User: The target is Cysteine-rich DPF motif domain-containing protein 1 from Cicadellinae, and the binder is a nanobody.

Target sequence: MSEKSSAEVETRPEFQCTVCGLSEIYDYKGKQPPFSKLINLANECYIMKDPFSPPKRGQFLVLGSDCVLCRKPFCQGADCSFYYIDFYCLQCALKNIGLFPSQLHEILCKRKK

Starting nanobody, the first parent: DVQLVESGGGSVQAGGSLRLSCAASGRISDADEAAWFRQAPGKEREFVVAIKLSDGSASYADSVKGRFTISVDNAKDTVYLQMNSLKPEDTAVYYCAARRFDRRHYRYLHYWGLGTQVTVSS

Backbone model:
Amino acid sequence: MSEKSSAEVETRPEFQCTVCGLSEIYDYKGKQPPFSKLINLANECYIMKDPFSPPKRGQFLVLGSDCVLCRKPFCQGADCSFYYIDFYCLQCALKNIGLFPSQLHEILCKRKK
Amino acid sequence: DVQLVESGGGSVQAGGSLRLSCAASGRISDADEAAWFRQAPGKEREFVVAIKLSDGSASYADSVKGRFTISVDNAKDTVYLQMNSLKPEDTAVYYCAARRFDRRHYRYLHYWGLGTQVTVSS
Repeated sequence: MSEKSSAEVETRPEFQCTVCGLSEIYDYKGKQPPFSKLINLANECYIMKDPFSPPKRGQFLVLGSDCVLCRKPFCQGADCSFYYIDFYCLQCALKNIGLFPSQLHEILCKRKK
Repeated sequence: DVQLVESGGGSVQAGGSLRLSCAASGRISDADEAAWFRQAPGKEREFVVAIKLSDGSASYADSVKGRFTISVDNAKDTVYLQMNSLKPEDTAVYYCAARRFDRRHYRYLHYWGLGTQVTVSS
């Protein structure tokens, strides 16, 4: 609460995963951050400066992306996302399971918590 | 799930020392890294030091090298910052932080304390 107001909150928007609710302030949203891996550069992502990086390293962390169906932000982990051609938040993937090949249905249903 | 509470702040004259403590509500050993940050009035939050809990290696900001030491007591779930040879420019609110890699969400979870005031008078 007060930590967010005293941190970099003054000018920076917040990423909040629509699946798990975890939130962080991010520094960049897009495809071409300075130090992201190629796969992250191919997809729009929410990226934060790594707060635990000494000033000289300048490292970044990927927080997540937007769901292609609901367009809401979500984390990249298996509890929050499902990848098939595009990234889907887990809720949208489960609701739209018919978009995926039948052999992926068992895997997707096992991720339900 | 970790909650962090700092203590040990206060007022001290230049050249003095303070030891900050950061008590974790969960097991600090479950974290990957712990760190201290500080923020002076009207300035952005500044990195002070981080320590990797796996091997004890620490990285210090240049402005505090040789004066500040981070340590961890896993038995007490507490992170310490020993601050020696304090200068007026060290005056700030000091924040304890920790992070853990959450494999299920494939991201770091960051935990921040509420801060403790350190005031160094000349």

Every structure and effect discussed here is computed: the effects come from a structure prediction model's view of the interface, and no experiment has confirmed them. For the first round, give a verdict on R103Y together with H110Y: tighter, looser, or same binding?

Expert: Both positions are in CDR3. In the parent, Arg103 has no steady contact with the target, while His110 packs against the target's Pro51 and Phe52. The predicted verdict is the same binding, so the parent stays. Tyr110 keeps both contacts and adds Leu61, and the binder's Tyr106 now packs on Gln76. Against that, Arg104 loses a backbone hydrogen bond with Asp79, and His105 no longer packs on Cys20 and Cys80. Gains and losses probably offset each other.

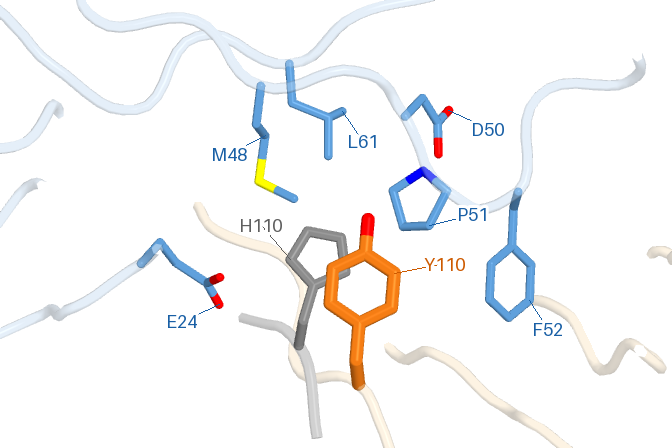
H110Y in close-up, with the old side chain gray, the new one orange and the target's residues, including Pro51, Phe52 and Leu61, blue. The close-ups each come from a single predicted structure, whose polar contacts are dashed; the text goes by what most predictions agree on, which may be fewer bonds.

User: Hypothetically, would R99A make this binder worse at binding the target or better?

Expert: Arg99, in CDR3, forms a salt bridge with the target's Asp50 and also packs on Phe52. The prediction for R99A is worse, and the parent is kept. The model finds no placement it trusts for the variant, so there are no new contacts to read. The likely reason is that alanine has neither the charge to pair with Asp50 nor the length to cover Phe52.

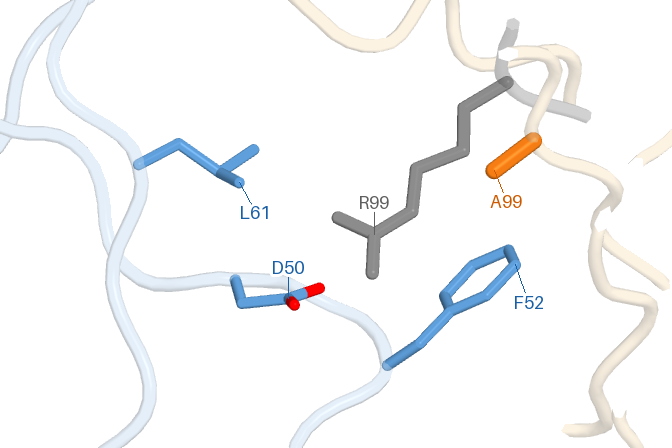
R99A in close-up beside the target's Asp50, Phe52 and Leu61.

User: What happens to binding if we go with Y108L?

Expert: Tyr108 is a CDR3 residue whose ring packs on the target's Leu61. With leucine there, binding is predicted to get weaker, and the parent carries on unchanged. Again the model cannot settle the variant reliably on the target. Leucine is still greasy, so the loss suggests that the larger aromatic ring, perhaps with its hydroxyl, matters here.

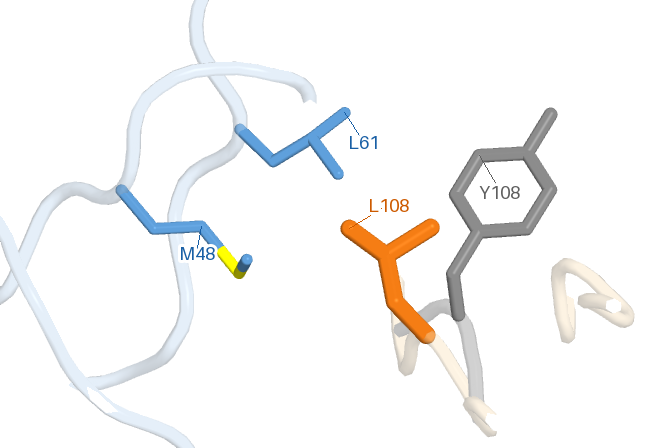
Y108L laid onto the parent's pose, near the target's Met48 and Leu61.

User: Back to position 99. Label the R99W variant as gain, loss, or neutral with respect to binding.

Expert: The residue being replaced is the same Arg99, paired with the target's Asp50 and resting on Phe52. The predicted label is loss, so R99W is not carried forward. No dependable pose emerges for it. Tryptophan offers plenty of aromatic surface for Phe52 but no positive charge for Asp50. Since the small alanine and the bulky tryptophan both fall short, the charge looks like the feature they fail to replace.

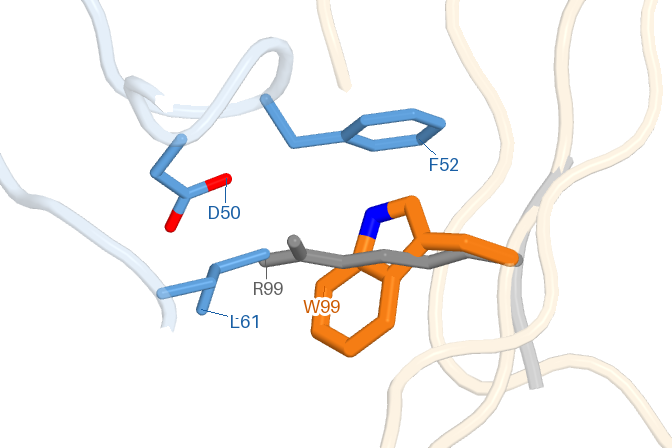
R99W laid onto the parent's pose, with the target's Asp50, Phe52 and Leu61.

User: Is A98F harmful or helpful?

Expert: Ala98, next door in CDR3, only grazes the target's Phe52. A98F is neither, apparently: the predicted binding is about the same, and the parent stays. Phe98 makes no more of Phe52 than alanine did, and the binder's His105 loses its packing on Cys80. The added bulk probably finds little target surface to cover.

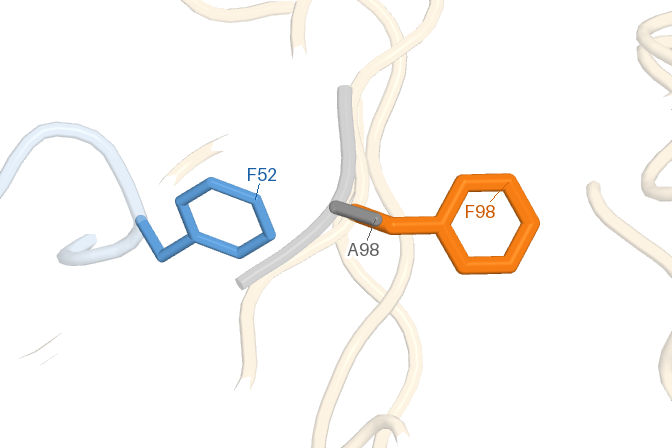
A98F in close-up beside the target's Phe52.

User: Would one anticipate the R107V variant to bind the target less well than the parent?

Expert: Arg107, in CDR3, packs on the target's Leu22 and Cys75. Yes, weaker binding is anticipated by the model, and the parent is retained. The variant has no trustworthy pose. Valine might seem suited to a neighbor like Leu22, but it is much shorter than arginine and carries no polar group, which probably costs reach and a favorable end to the side chain.

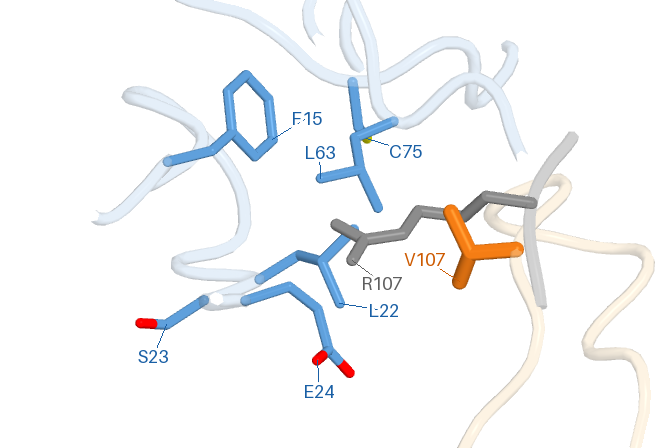
R107V in close-up, with target residues including Leu22, Glu24 and Cys75.

User: Now a double change, R99K with H105W. Give a verdict: tighter, looser, or same binding?

Expert: Arg99 holds the salt bridge to the target's Asp50 and the packing on Phe52. His105, also in CDR3, packs on Cys20 and Cys80, and its backbone hydrogen-bonds with Gly77. The predicted verdict is looser, and neither change is kept. The model gives no reliable placement to explain why. Lysine preserves the positive charge at 99, so the bulky tryptophan at 105 could be at fault, but the two changes were made together and the blame cannot be assigned.

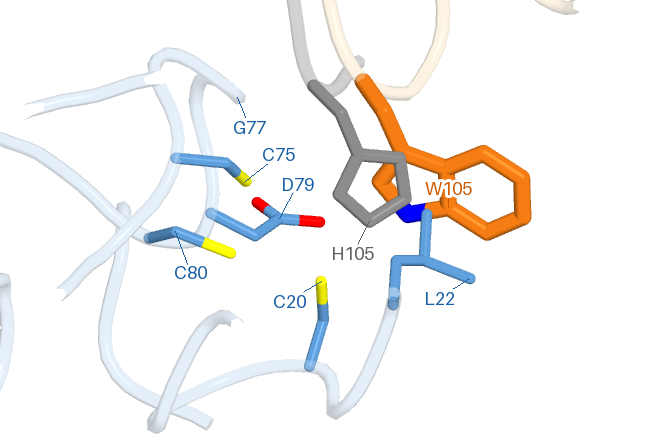
H105W in close-up, with target residues including Cys20, Gly77 and Cys80.

User: Moving to CDR2: hypothetically, would S59N make this binder worse at binding the target or better?

Expert: Ser59 makes only a marginal contact with the target's Pro54. The prediction is neither better nor worse, so the parent remains. Asn59 does pack more fully on Pro54, and the binder's Arg107 picks up a salt bridge with Glu24, while His105 drops its contact with Cys80. A slightly larger polar side chain fits here, but the extra contact seems to be worth little overall.

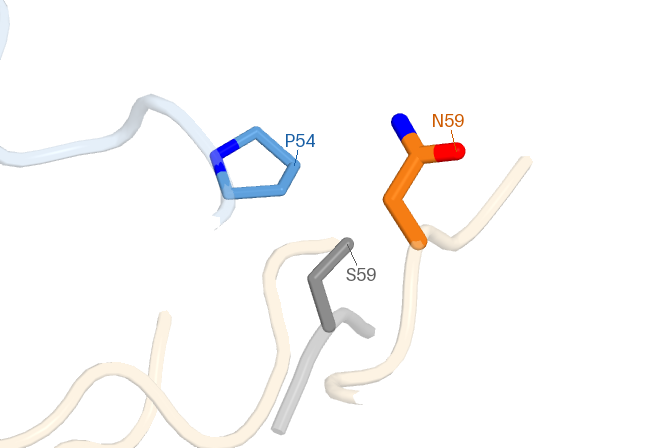
S59N in close-up beside the target's Pro54.

User: What happens to binding if we go with R104S and R107Y together?

Expert: Arg104 is well connected in the parent: backbone hydrogen bonds with the target's Ala78 and Asp79, plus packing and a salt bridge with Asp79, though it also sits near the like-charged Lys113. Arg107 packs on Leu22 and Cys75. Nothing much happens, by the prediction; binding is roughly unchanged and the parent stays. Ser104 keeps only slight contact with Gly77 and Ala78. Tyr107 spreads over Leu22, Glu24, Met48, Leu61 and Leu63, while His105 loses Cys80 and His110 loses Pro51. The broad contact of tyrosine may make up for the lost charge at 104, though the pair cannot show that directly.

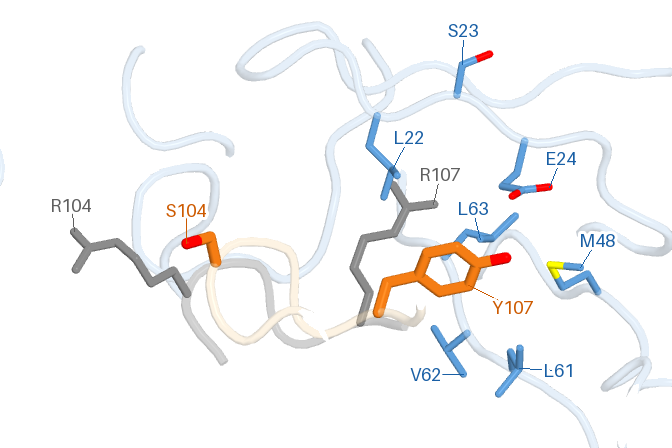
R104S and R107Y in close-up, with target residues including Leu22, Glu24, Met48 and Leu61.

User: Position 107 alone this time. Label the R107L variant as gain, loss, or neutral with respect to binding.

Expert: Arg107 is back in place in the parent, packed on the target's Leu22 and Cys75. The predicted label for R107L is loss, and it is set aside. The model cannot place this variant with confidence either. Leucine, like valine, is a short, purely greasy side chain. Tyrosine, tolerated alongside R104S, is longer and has a polar end, so reach combined with some polarity may be what this spot favors.

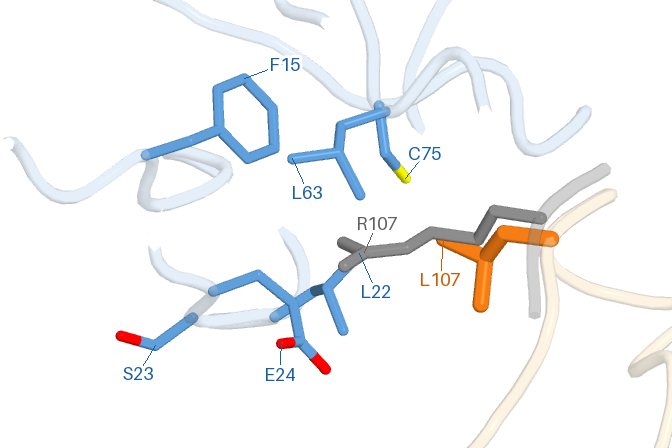
R107L in close-up, with target residues including Leu22, Glu24 and Cys75.

User: Is Y106R harmful or helpful?

Expert: Tyr106, in CDR3, barely meets the target's Gln76 and Gly77. Y106R is helpful, apparently: binding is predicted to improve, and this variant becomes the new parent. The Arg106 side chain hydrogen-bonds to the backbone of Gln76 and packs on Gln76, Gly77 and Ala78. There are costs, since it lies near the like-charged Arg111, Arg104 loses its backbone hydrogen bond with Asp79, and His105 no longer packs on Cys20 and Cys80. The new contacts of a long, polar side chain probably outweigh them.

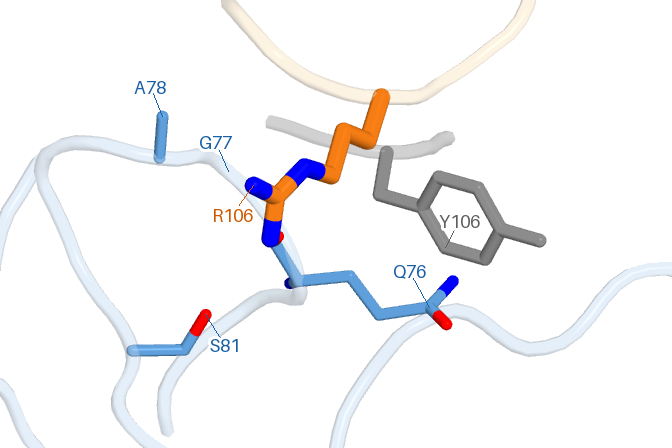
Y106R in close-up, with the target's Gln76, Gly77, Ala78 and Ser81.

User: From that new parent, would one anticipate the variant with R104A and Y108P to bind the target less well?

Expert: Arg104 now has a backbone hydrogen bond with the target's Ala78, and Tyr108 still packs on Leu61. Yes, much weaker binding is anticipated by the model, and the parent with Arg106 stands. No credible pose comes out. Proline removes the aromatic ring and stiffens the loop, and alanine removes a positive charge close to Asp79. Either could hurt, and the round does not separate them, though Y108L had already been predicted to weaken binding by itself.

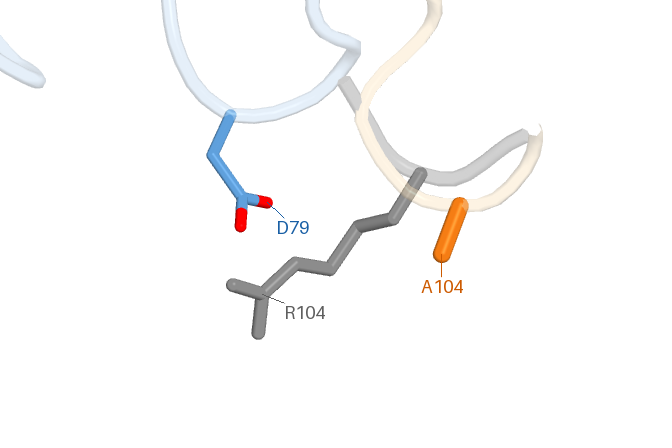
R104A in close-up beside the target's Asp79.

User: Give a verdict on A35I with H110V: tighter, looser, or same binding?

Expert: Ala35, in CDR1, and His110, in CDR3, both pack on the target's Phe52, and His110 also touches Pro51. The predicted verdict is looser, by a wide margin, so the parent is unchanged. The model offers no pose worth reading. Isoleucine may be too bulky against Phe52, and valine gives up the aromatic ring that H110Y had kept. Which matters more is unknown, because the changes came as a pair.

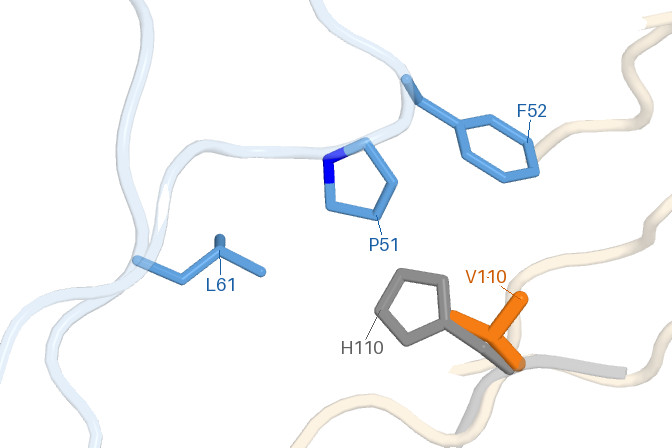
H110V laid onto the parent's pose, near the target's Pro51, Phe52 and Leu61.

User: Hypothetically, would F101W make this binder worse at binding the target or better?

Expert: Phe101 is in CDR3 but has no steady contact with the target. The prediction is better, and F101W joins Y106R in the new parent. Trp101 makes no steady target contact either, so the contacts do not explain the gain. An indirect effect, such as a better-supported loop, is possible but not shown.

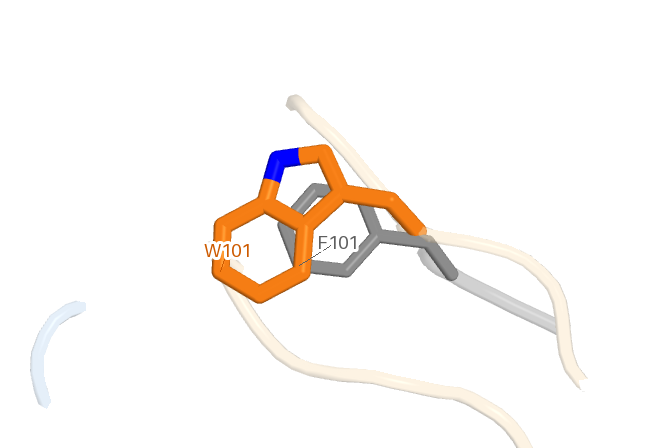
F101W in close-up, with no target residue near enough to be drawn.

User: What happens to binding if we go with S59D?

Expert: Ser59 still touches the target's Pro54 only lightly. Binding is predicted to stay about where it was, and the parent is kept. Asp59 packs on Pro54 and forms a salt bridge with Arg57, which makes sense for opposite charges. Even so, the new pairing does not raise the prediction, much as the added contact from S59N did not.

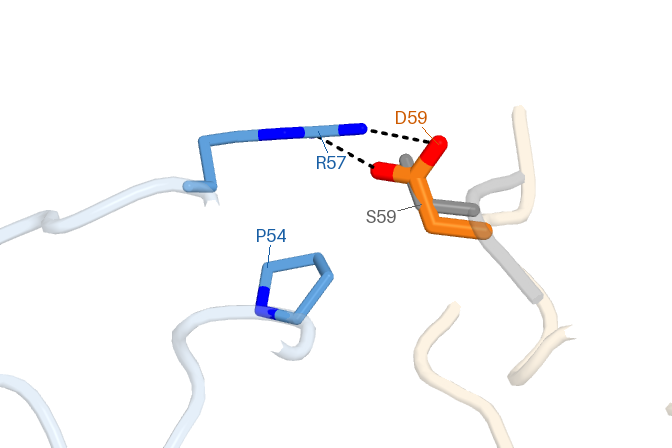
S59D in close-up beside the target's Pro54 and Arg57.

User: Label the variant with R103Y and H105K as gain, loss, or neutral with respect to binding.

Expert: Arg103 has no steady contact with the target, and His105 is now held only by a backbone hydrogen bond with Gly77. The predicted label is gain, and both changes are carried forward. Yet the listed contacts look the same afterwards: Tyr103 still has none that is steady, and Lys105 keeps the backbone bond with Gly77. The reason is therefore unclear, and the credit belongs to the pair.

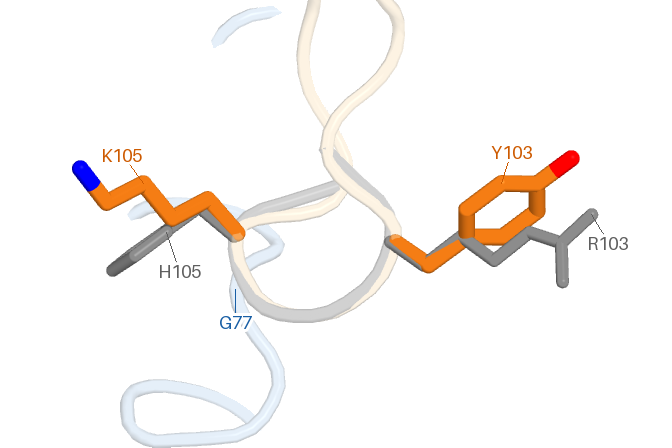
R103Y and H105K in close-up, with the target's Gly77.

User: Which design is the overall best, and how does it compare with the start?

Expert: It is the one just reached, carrying F101W, R103Y, H105K and Y106R, all in CDR3. It is predicted to bind far better than the starting nanobody, with a confidently modelled interface.

Final sequence: DVQLVESGGGSVQAGGSLRLSCAASGRISDADEAAWFRQAPGKEREFVVAIKLSDGSASYADSVKGRFTISVDNAKDTVYLQMNSLKPEDTAVYYCAARRWDYRKRRYLHYWGLGTQVTVSS

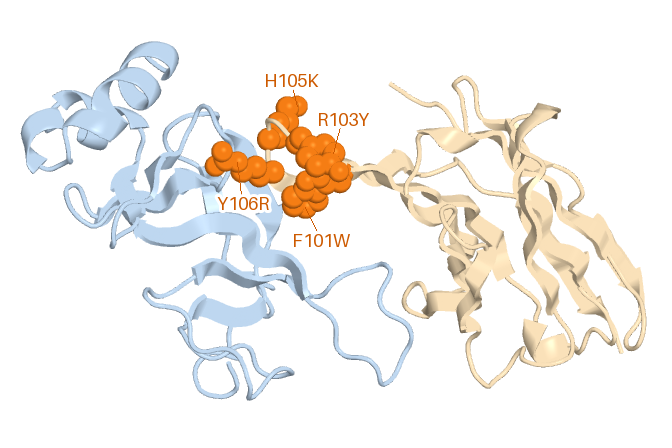
The whole final complex, target pale blue and binder pale orange, with the side chains that differ from the start as orange spheres.

User: So what does this target want from a binder?

Expert: The predictions favor a binder that surrounds the target's Phe52 and the prolines beside it. Phe37, Phe47, Ala35, Ala97 and Glu33 of the nanobody all pack there. Most were never varied, so they are best left alone; A35I appeared only in a pair that lost heavily. Position 110 also faces Phe52, and an aromatic ring looks suitable, since tyrosine was tolerated, whereas valine was part of that same losing pair.

Around this greasy patch, charge matters. Arg99 pairs with the target's Asp50, and neither alanine nor tryptophan replaces it; lysine remains unresolved. Asp62 pairs with Lys56 but was not tested. Arg104 sits by Asp79, and a positive charge suits that spot, although serine was tolerated alongside R107Y.

Further along CDR3, position 108 favors tyrosine against Leu61, and leucine is best avoided. Position 107 favors a long side chain with some polarity: arginine works, tyrosine was tolerated in a pair, and valine and leucine both lose. Position 106 gives the clearest lesson, as a long arginine reaching the backbone of Gln76 improves the prediction by itself.

Position 59 is forgiving, with small polar or acidic side chains making little difference. The gains from F101W and from R103Y with H105K are worth keeping, but the contacts do not explain them, so they make poor general rules.